Biochemist: What is the target?

Structural biologist: A dinitrogenase iron-molybdenum cofactor biosynthesis domain-containing protein from Planctomycetota, possibly just one domain of it. The binder is a nanobody.

Biochemist: Here is the target sequence: MKVAIPHWQGRVSPVFDVAGNVMIVEINGGVEQSRQDVVFDVEEPQVRAARLAETGADVLVCGAISWPLEMAVSAAGIEVIPQTCGDVEGVLAAFIDGRLSQGAFLMPGCCGRRRRSRVRRRRGRP

And the starting nanobody: DVQLQASGGGSVQAGGSLRLSCVASQNVLRLFNMGWYRQVPGSQRERVALINRRASVYAGSVEGRFTISRDNAKNSIYLQMNNLKPEDSAVYYCRAILYGDYWGQGTQVTVSS

Here is the predicted structure of the unmutated complex.
């Protein structure tokens, strides 16, 4: 099976819609077999989903994702695990161990990036 | 360690119906992509239908005739096969993608003219 993880600077990308780099990891028997980085340079949801499907990905583990893109990716037969944040290697390990869906990476604190935006806005005194 | 048990295969005349069932050993089906594949001897397995959290996806050859569904309370997926044709004869396998890639044992579907 193949899992796709958009990433930037060693962390899961905050928003898949504009992520430029996607790590494709092949896993067999719970063991990583290979990995490659794929560059994404398109933003149109249908085209971006088709590009992802061409990688052979079975699962997309990502941060935020727009509804049109999530629907397009899902219609290509790819399972979307959204609202995931953290270190890419930690996220990948948790996925392989079946712990990712148990909320460790989906807790409110982990998904507080929108709340941090509001805090920054209040601190940003013009 | 997910175990998948497929059942419901059999023999039917063309135009008939069958319902396949696949039971997972763990209550995790809602979180993972599940599907039905079929294989004729000497060919690769082909995807027939897939269900994920957002969509159901069908091969063009079965769209409108087959319906995949999921019952999370029973830890099961189903394939309702209507208007069966001889070319639908195959061994049908269920698949789950969790933290690995899991296949059930096949169930034979035979459609006679």
């Amino acid at each position: 099976m193949k899992v796709a993880i958009p990433h930037w600077q060693g962390r899961v990308s905050p928003v898949f819609d504009v992520a430029g780099n996607v790590m494709i990891v092949e896993i067999n028997g719970g063991v990583e077999q290979s990995r490659q980085d794929v560059v994404f340079d398109v933003e149109e949801p249908q085209v971006r989903a088709a590009r992802l499907a061409e990688t052979g990905a079975d699962v997309l583990v990502c941060g935020a994702i727009s509804w049109p893109l999530e629907m397009a990716v899902s219609a290509a037969g790819i399972e979307v695990i959204p609202q995931t944040c953290g270190d890419v290697e930690g996220v990948l390990a948790a996925f392989i161990d079946g712990r990712l869906s148990q909320g460790a990476f989906l807790m409110p604190g982990c998904c507080g990036r929108r709340r941090r935006s509001r805090v920054r806005r209040r601190r940003g005194r013009p | 360690d997910v175990q998948l048990q497929a059942s419901g295969g059999g023999s039917v005349q063309a135009g008939g119906s069958l319902r396949l069932s696949c039971v997972a050993s763990q209550n995790v089906l809602r979180l993972f992509n599940m599907g039905w594949y079929r294989q004729v001897p000497g060919s690769q397995r082909e995807r027939v239908a897939l269900i994920n959290r957002r969509a159901s996806v069908y091969a063009g050859s079965v769209e409108g005739r087959f319906t995949i569904s999921r019952d999370n309370a029973k830890n099961s997926i189903y394939l309702q096969m209507n208007n069966l044709k001889p070319e639908d004869s195959a061994v049908y396998y269920c698949r789950a993608i969790l933290y690995g890639d899991y296949w059930g044992q096949g169930t034979q579907v035979t459609v006679s003219s």

Where do they meet?

Structural biologist: On a target surface spanning the helix around Ser74, the strand carrying Glu79, and the region around Met1, Asp58 and Phe95. Numbering is sequential along each chain, with no antibody scheme. All structures and binding effects here are computed predictions, not laboratory measurements.

Biochemist: Each variant mutates the binder and is compared with the parent sequence, the best so far. Asn33 in CDR1 hydrogen-bonds to the target's Gly77 backbone and touches Glu79. Arg54 in CDR2 forms a salt bridge with target Glu70 and rests against Met71 and Ser74. Which way does affinity move with Asn33Pro and Arg54Glu?

Structural biologist: Sharply downward, in the prediction, with no reliable placement. Proline cannot donate a hydrogen bond, and glutamate would probably repel the target's Glu70.

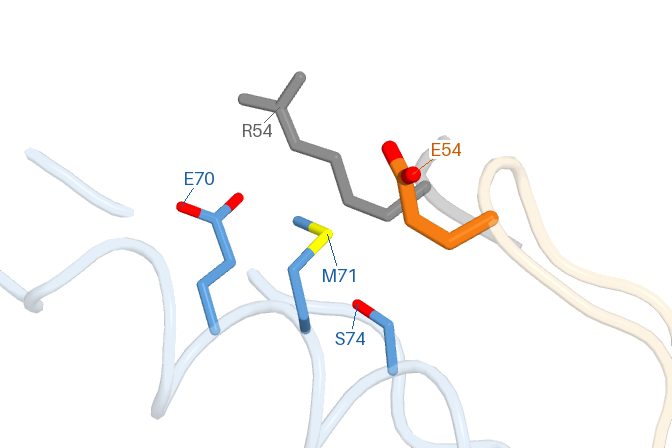
Arg54Glu beside target Glu70, Met71 and Ser74, with the old side chain gray, the new one orange and target residues blue. The close-ups each come from a single predicted structure, whose polar contacts are dashed; the discussion ignores those that don't recur across predictions.

Biochemist: Leu31 grazes target Glu79, and Asp101 in CDR3 lies against target Met1. Would Leu31Tyr with Asp101Leu bind better or worse?

Structural biologist: Much worse, as modelled, and the docking is uncertain. These modest contacts don't explain why.

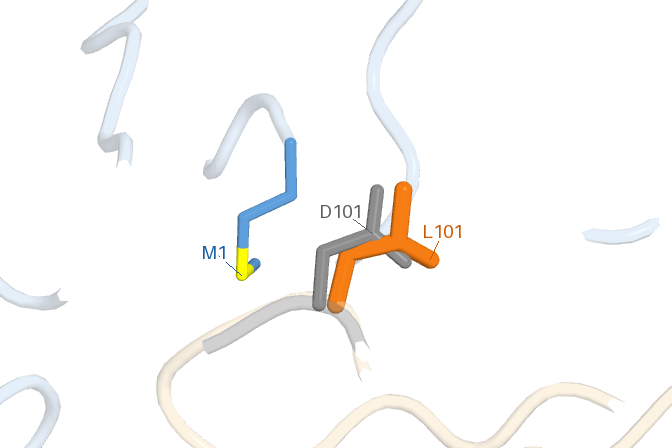
Asp101Leu near target Met1, overlaid on the parent's pose.

Biochemist: Leu98 brushes target Met1 and Phe95, while Tyr99 leans on target Phe95 and Gly98. Say we engineer Leu31Phe, Arg54Asn, Leu98Ile and Tyr99Ile. Gain, loss or no real change?

Structural biologist: A large predicted loss, with no dependable arrangement. Removing Arg54's charge or Tyr99's ring could account for it.

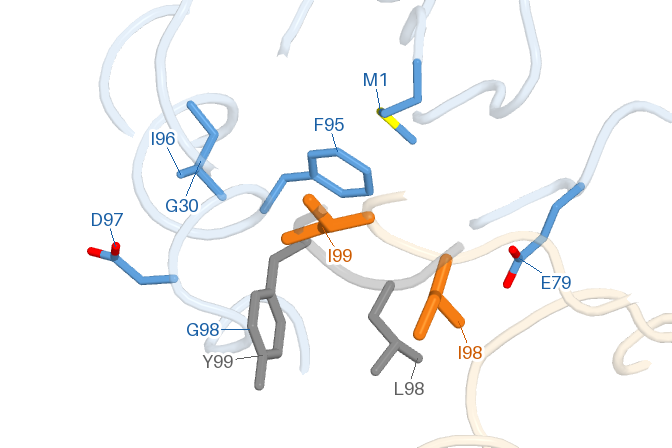
Tyr99Ile and Leu98Ile near target Met1, Phe95 and Gly98.

Biochemist: Phe32 skims target Glu79, and Leu50 covers target Gly77. Arg53 pairs with that same Glu79 and hydrogen-bonds to the target's Val80 backbone. Where do Phe32Tyr, Leu50Glu, Arg53Lys and Arg54Leu take affinity?

Structural biologist: Far downward, by prediction, leaving the pose unresolved. Leucine cannot pair with target Glu70, and Glu50 may bury a charge.

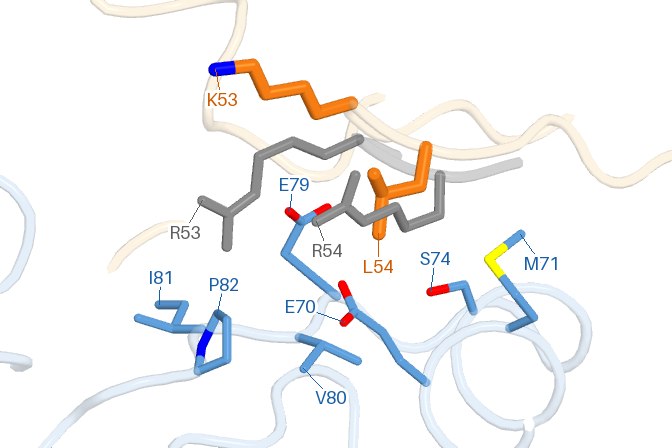
Arg54Leu and Arg53Lys near target Glu70 and Glu79, overlaid on the parent's pose.

Biochemist: Ala55 lightly contacts target Ser74 and Ala75. Is Arg53Lys with Ala55Leu better or worse?

Structural biologist: Predicted to be far worse, without a convincing fit. Lysine keeps the charge but may not reach both target Glu79 and the Val80 backbone. Leucine might also crowd the helix.

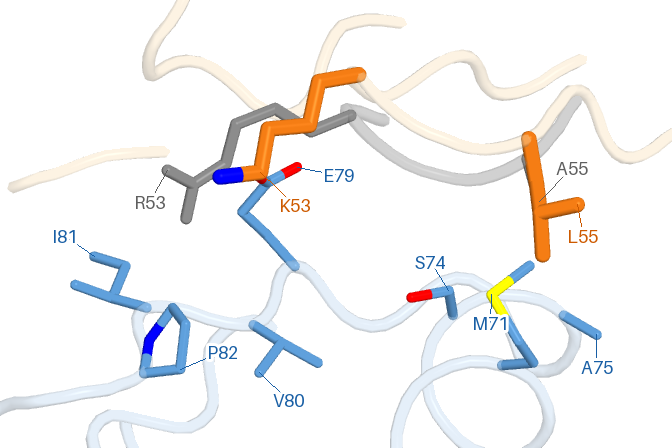
Arg53Lys and Ala55Leu near target Ser74, Ala75, Glu79 and Val80, overlaid on the parent's pose.

Biochemist: Asn52 hydrogen-bonds to the target's Ser74 backbone. Gain or loss from Phe32Ile, Asn33Phe, Asn52His and Leu98Gln?

Structural biologist: A heavy computed loss, with no trustworthy complex. Rings replacing both asparagines may be too bulky so close to the target backbone.

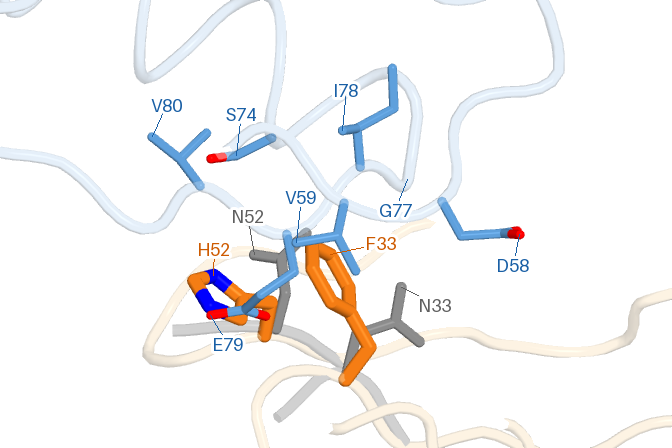
Asn33Phe and Asn52His near target Ser74, Gly77 and Glu79, overlaid on the parent's pose.

Biochemist: Arg30 has no lasting contact, and Ile97 sits against target Met1 and Asp58. Which direction for Arg30Ser, Asn52Arg, Arg54Glu and Ile97Val?

Structural biologist: Predicted affinity falls steeply, and the placement is unclear. Charge reversal opposite target Glu70 is again a suspect, and the arginine at 52 evidently doesn't compensate.

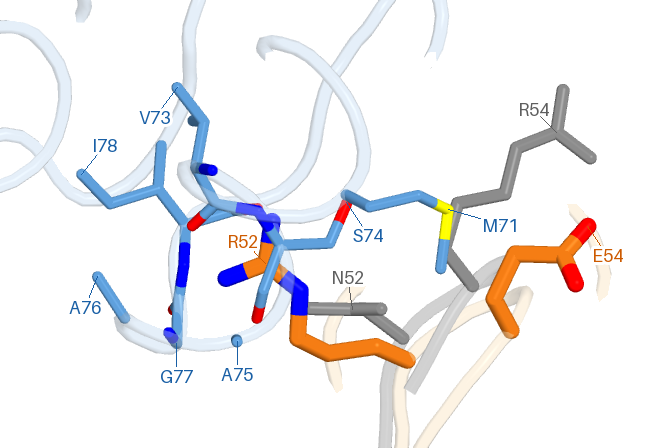
Asn52Arg and Arg54Glu near target Met71, Ser74 and Gly77, overlaid on the parent's pose.

Biochemist: The binder's Arg95 just reaches target Asp58. Would Arg95Asn with Ile97Phe do better or worse?

Structural biologist: Much worse, computationally, with no settled pose. A positive charge leaves that acid's neighborhood, and phenylalanine may not fit beside target Met1.

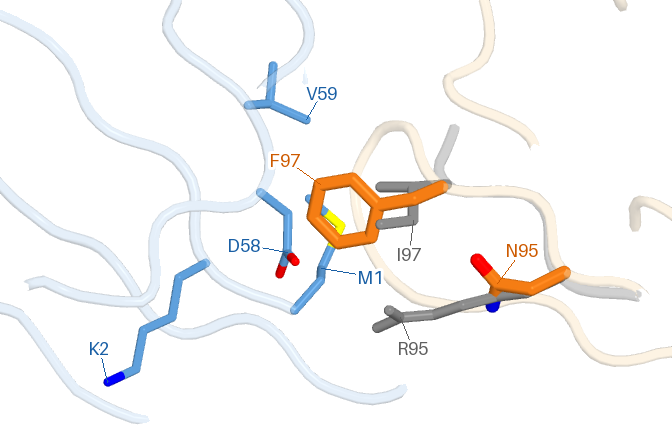
Ile97Phe and Arg95Asn near target Met1 and Asp58, overlaid on the parent's pose.

Biochemist: Suppose we make Ala55Tyr, Arg95Lys, Leu98Arg and Tyr99Trp, touching both the helix and the target's Phe95 region. Gain or loss?

Structural biologist: A large expected loss, with uncertain docking. Three side chains grow, so crowding is plausible, though none can be singled out.

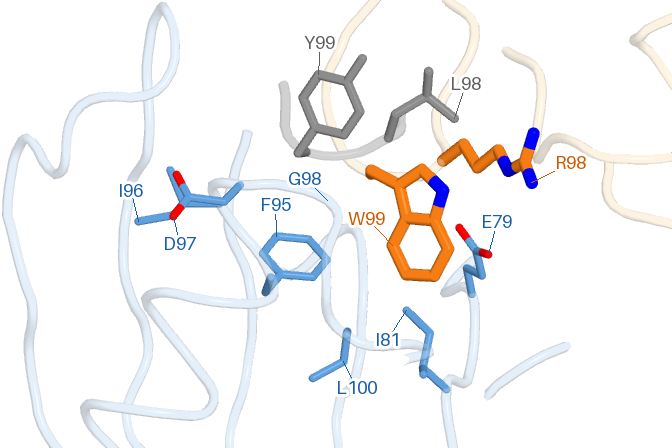
Tyr99Trp and Leu98Arg near target Glu79, Ile81 and Phe95.

Biochemist: Gly100 makes only glancing contact with target Met1. How does affinity move with Leu98Ile and Gly100Asp?

Structural biologist: It stays about level in the prediction, so the parent sequence stands. Ile98 brushes target Met1, Val59 and Phe95. Asp100 lies against target Gly29 and hydrogen-bonds to the Gly29 and Gly30 backbone. Those bonds may merely repay the cost of stripping water from a carboxylate.

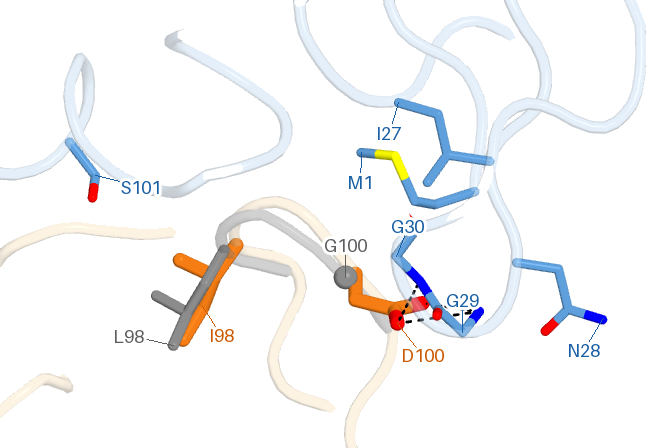
Gly100Asp and Leu98Ile near target Met1, Gly29 and Gly30.

Biochemist: Val28 and Ser56 have no steady partners, while Ile97 and Asp101 both meet target Met1. Better or worse with Val28Ile, Ser56Thr, Ile97Val and Asp101Ser?

Structural biologist: Better, as predicted, and this becomes the parent sequence. Ile28 and Thr56 remain clear of the target. Val97 keeps its contacts with target Met1 and Asp58, while Ser101 only grazes Met1. Binder Phe32 now nestles against target Val59, Ile81 and Phe95. Asn33 and Asn52 lose their hydrogen bonds to the target backbone, and Asn33 leaves Glu79. Smaller CDR3 side chains may let the binder settle into better hydrophobic contact, but no mutation is isolated.

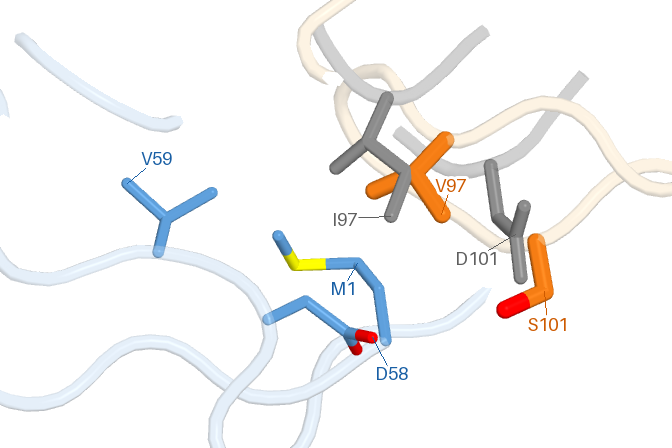
Ile97Val and Asp101Ser near target Met1, Asp58 and Val59.

Biochemist: In this parent, Phe32 fills that patch, Asn52 skims target Ser74 and Gly77, and Arg95 forms a salt bridge with target Asp58. Tyr99 contacts target Phe95, Ile96 and Gly98, and shares a backbone hydrogen bond with target Gly30. Gain or loss from Phe32Leu, Asn52Val, Arg95Ala and Tyr99Phe?

Structural biologist: A major predicted loss, with no credible placement. Alanine cannot make the salt bridge, and leucine probably covers the patch less fully.

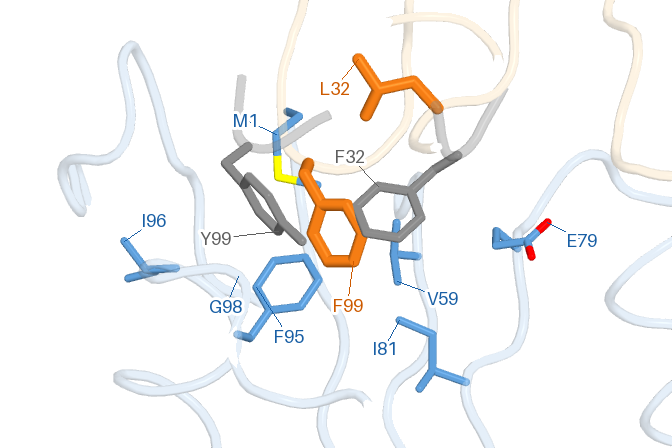
Tyr99Phe and Phe32Leu near target Val59, Ile81 and Phe95, overlaid on the parent's pose.

Biochemist: Leu50 still covers target Gly77, and Arg53 still pairs with target Glu79. Which direction with Leu50His, Arg53Asn, Arg95Lys and Tyr99Met?

Structural biologist: Strongly downward, as modelled, with the complex ill defined. Asn53 lacks the charge, and Met99 lacks a flat face for the target's helix. Keeping a positive charge at 95 isn't enough here.

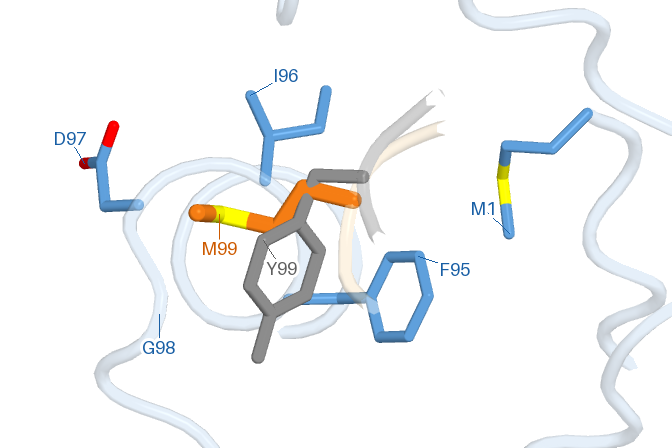
Tyr99Met near target Phe95, Ile96 and Gly98.

Biochemist: Gly100 lies close to target Met1, Ile27 and Gly29, and Ser101 beside Met1. Would Phe32Gly, Arg95Tyr, Gly100Leu and Ser101Phe bind better or worse?

Structural biologist: Far worse, by prediction, and no pose is dependable. Losing both the ring at 32 and the salt bridge to target Asp58 seems reason enough.

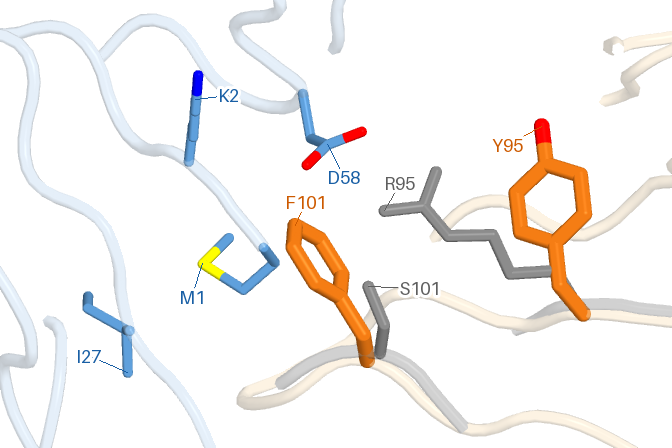
Ser101Phe and Arg95Tyr near target Met1 and Asp58, overlaid on the parent's pose.

Biochemist: Val57 brushes target Ser74 through Gly77, and Val97 rests on target Met1 and Asp58. Say we make Arg53Asn, Val57Trp, Arg95Gln and Val97Lys. Gain or loss?

Structural biologist: A severe computed loss, without a clear binding mode. Two salt-bridging arginines go, and Lys97 apparently cannot stand in near target Asp58.

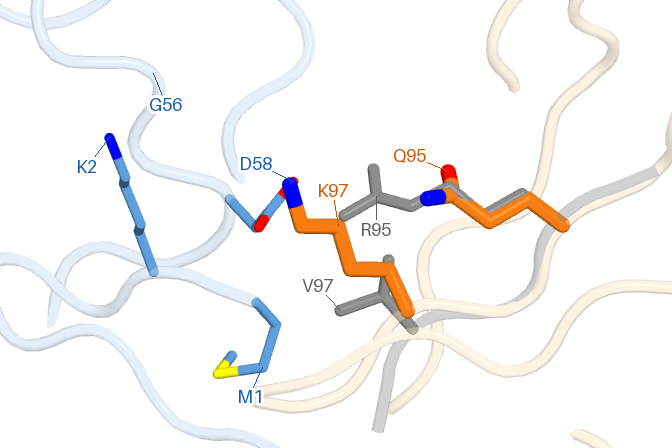
Val97Lys and Arg95Gln near target Met1 and Asp58, overlaid on the parent's pose.

Biochemist: Asn33 now only skims target Asp58 and Gly77, while Arg53, Arg54 and Arg95 each pair with a target acid. Where does affinity go with Asn33Asp, Arg53Lys, Arg54Met and Arg95Glu?

Structural biologist: A long way down in the prediction, with no reliable docking. Two new carboxylates would probably repel target Asp58, and methionine leaves Glu70 unpaired.

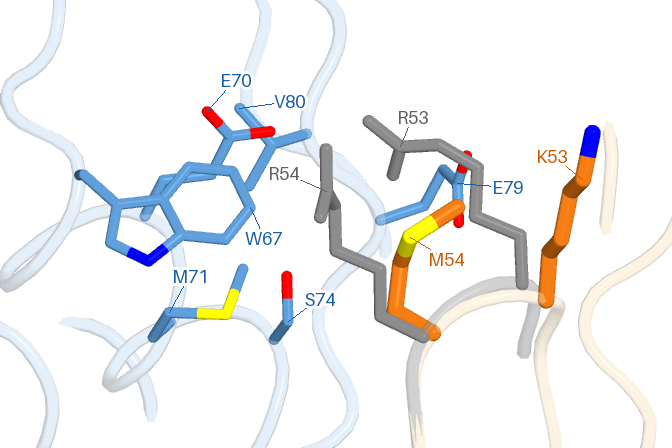
Arg54Met and Arg53Lys near target Glu70 and Glu79, overlaid on the parent's pose.

Biochemist: Besides pairing with target Glu70, Arg54 leans on Ser74. Is Asn33Thr with Arg54Tyr better or worse?

Structural biologist: Predicted to be much worse, with the placement in doubt. Tyrosine offers bulk but no charge, which suggests the salt bridge matters, although Thr33 could share the blame.

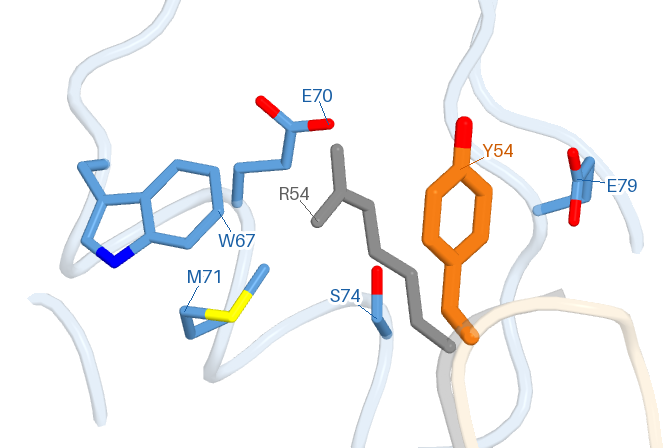
Arg54Tyr near target Trp67, Glu70 and Ser74, overlaid on the parent's pose.

Biochemist: Leu31 now has no steady contact, and Ala55 grazes target Ser74 and Ala75. Gain, loss or no real change from Leu31Phe and Ala55Val?

Structural biologist: A predicted gain, and both are carried forward. Phe31 stays off the target, while Val55 sits against target Ser74. Binder Asn33 gains a hydrogen bond to target Asp58, Val57 settles on target Ala76, and Phe32 loses target Ile81. Valine may fill a small gap beside the helix, though Phe31 could help indirectly by shaping CDR1.

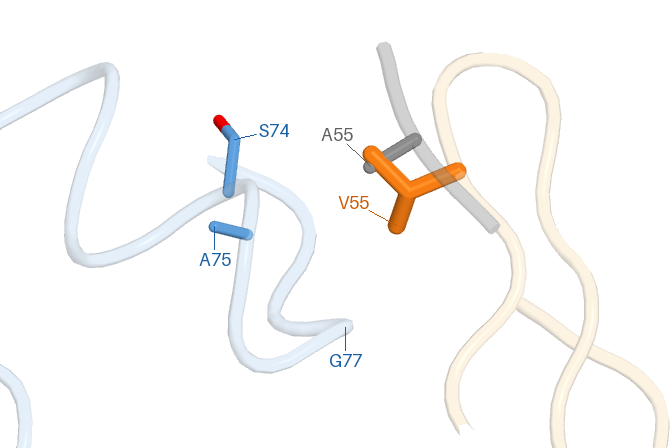
Ala55Val near target Ser74, Ala75 and Gly77.

Biochemist: Which design is best overall?

Structural biologist: That one, carrying Val28Ile, Leu31Phe, Ala55Val, Ser56Thr, Ile97Val and Asp101Ser. It is predicted to bind far better than the start, with moderate confidence in the interface.

Its sequence is: DVQLQASGGGSVQAGGSLRLSCVASQNILRFFNMGWYRQVPGSQRERVALINRRVTVYAGSVEGRFTISRDNAKNSIYLQMNNLKPEDSAVYYCRAVLYGSYWGQGTQVTVSS

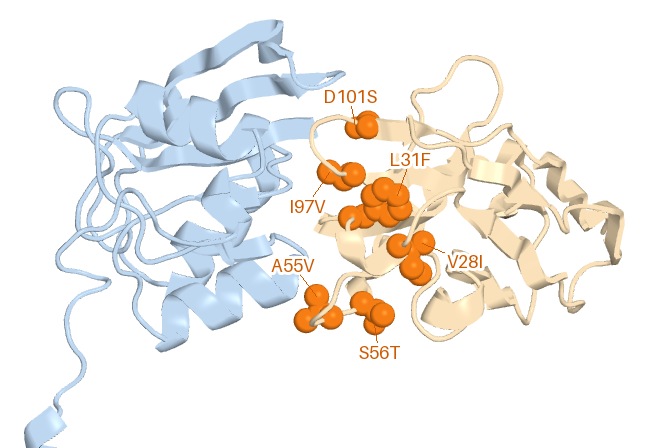
The whole final complex, with the target pale blue, the binder pale orange and side chains that differ from the start as orange spheres.

Biochemist: So what does this target want from a binder?

Structural biologist: The predictions favor binder arginines at 53, 54 and 95, facing target Glu79, Glu70 and Asp58 respectively, with Asn33 also bonding to Asp58. They favor aromatic rings at 32, against target Met1, Val59 and Phe95, and at 99, against target Phe95, Ile96 and Gly98. Elsewhere, modest side chains suit: Leu50 over target Gly77, Val55 and Val57 along the helix, and Val97 and Ser101 at target Met1, where the serine hydrogen-bonds to the backbone.

They disfavor replacing those arginines, even with lysine at 53 or 95, removing the rings, or putting bulky residues at 55, 57 or 97. Every such change came alongside others, so each is a caution inferred from combinations.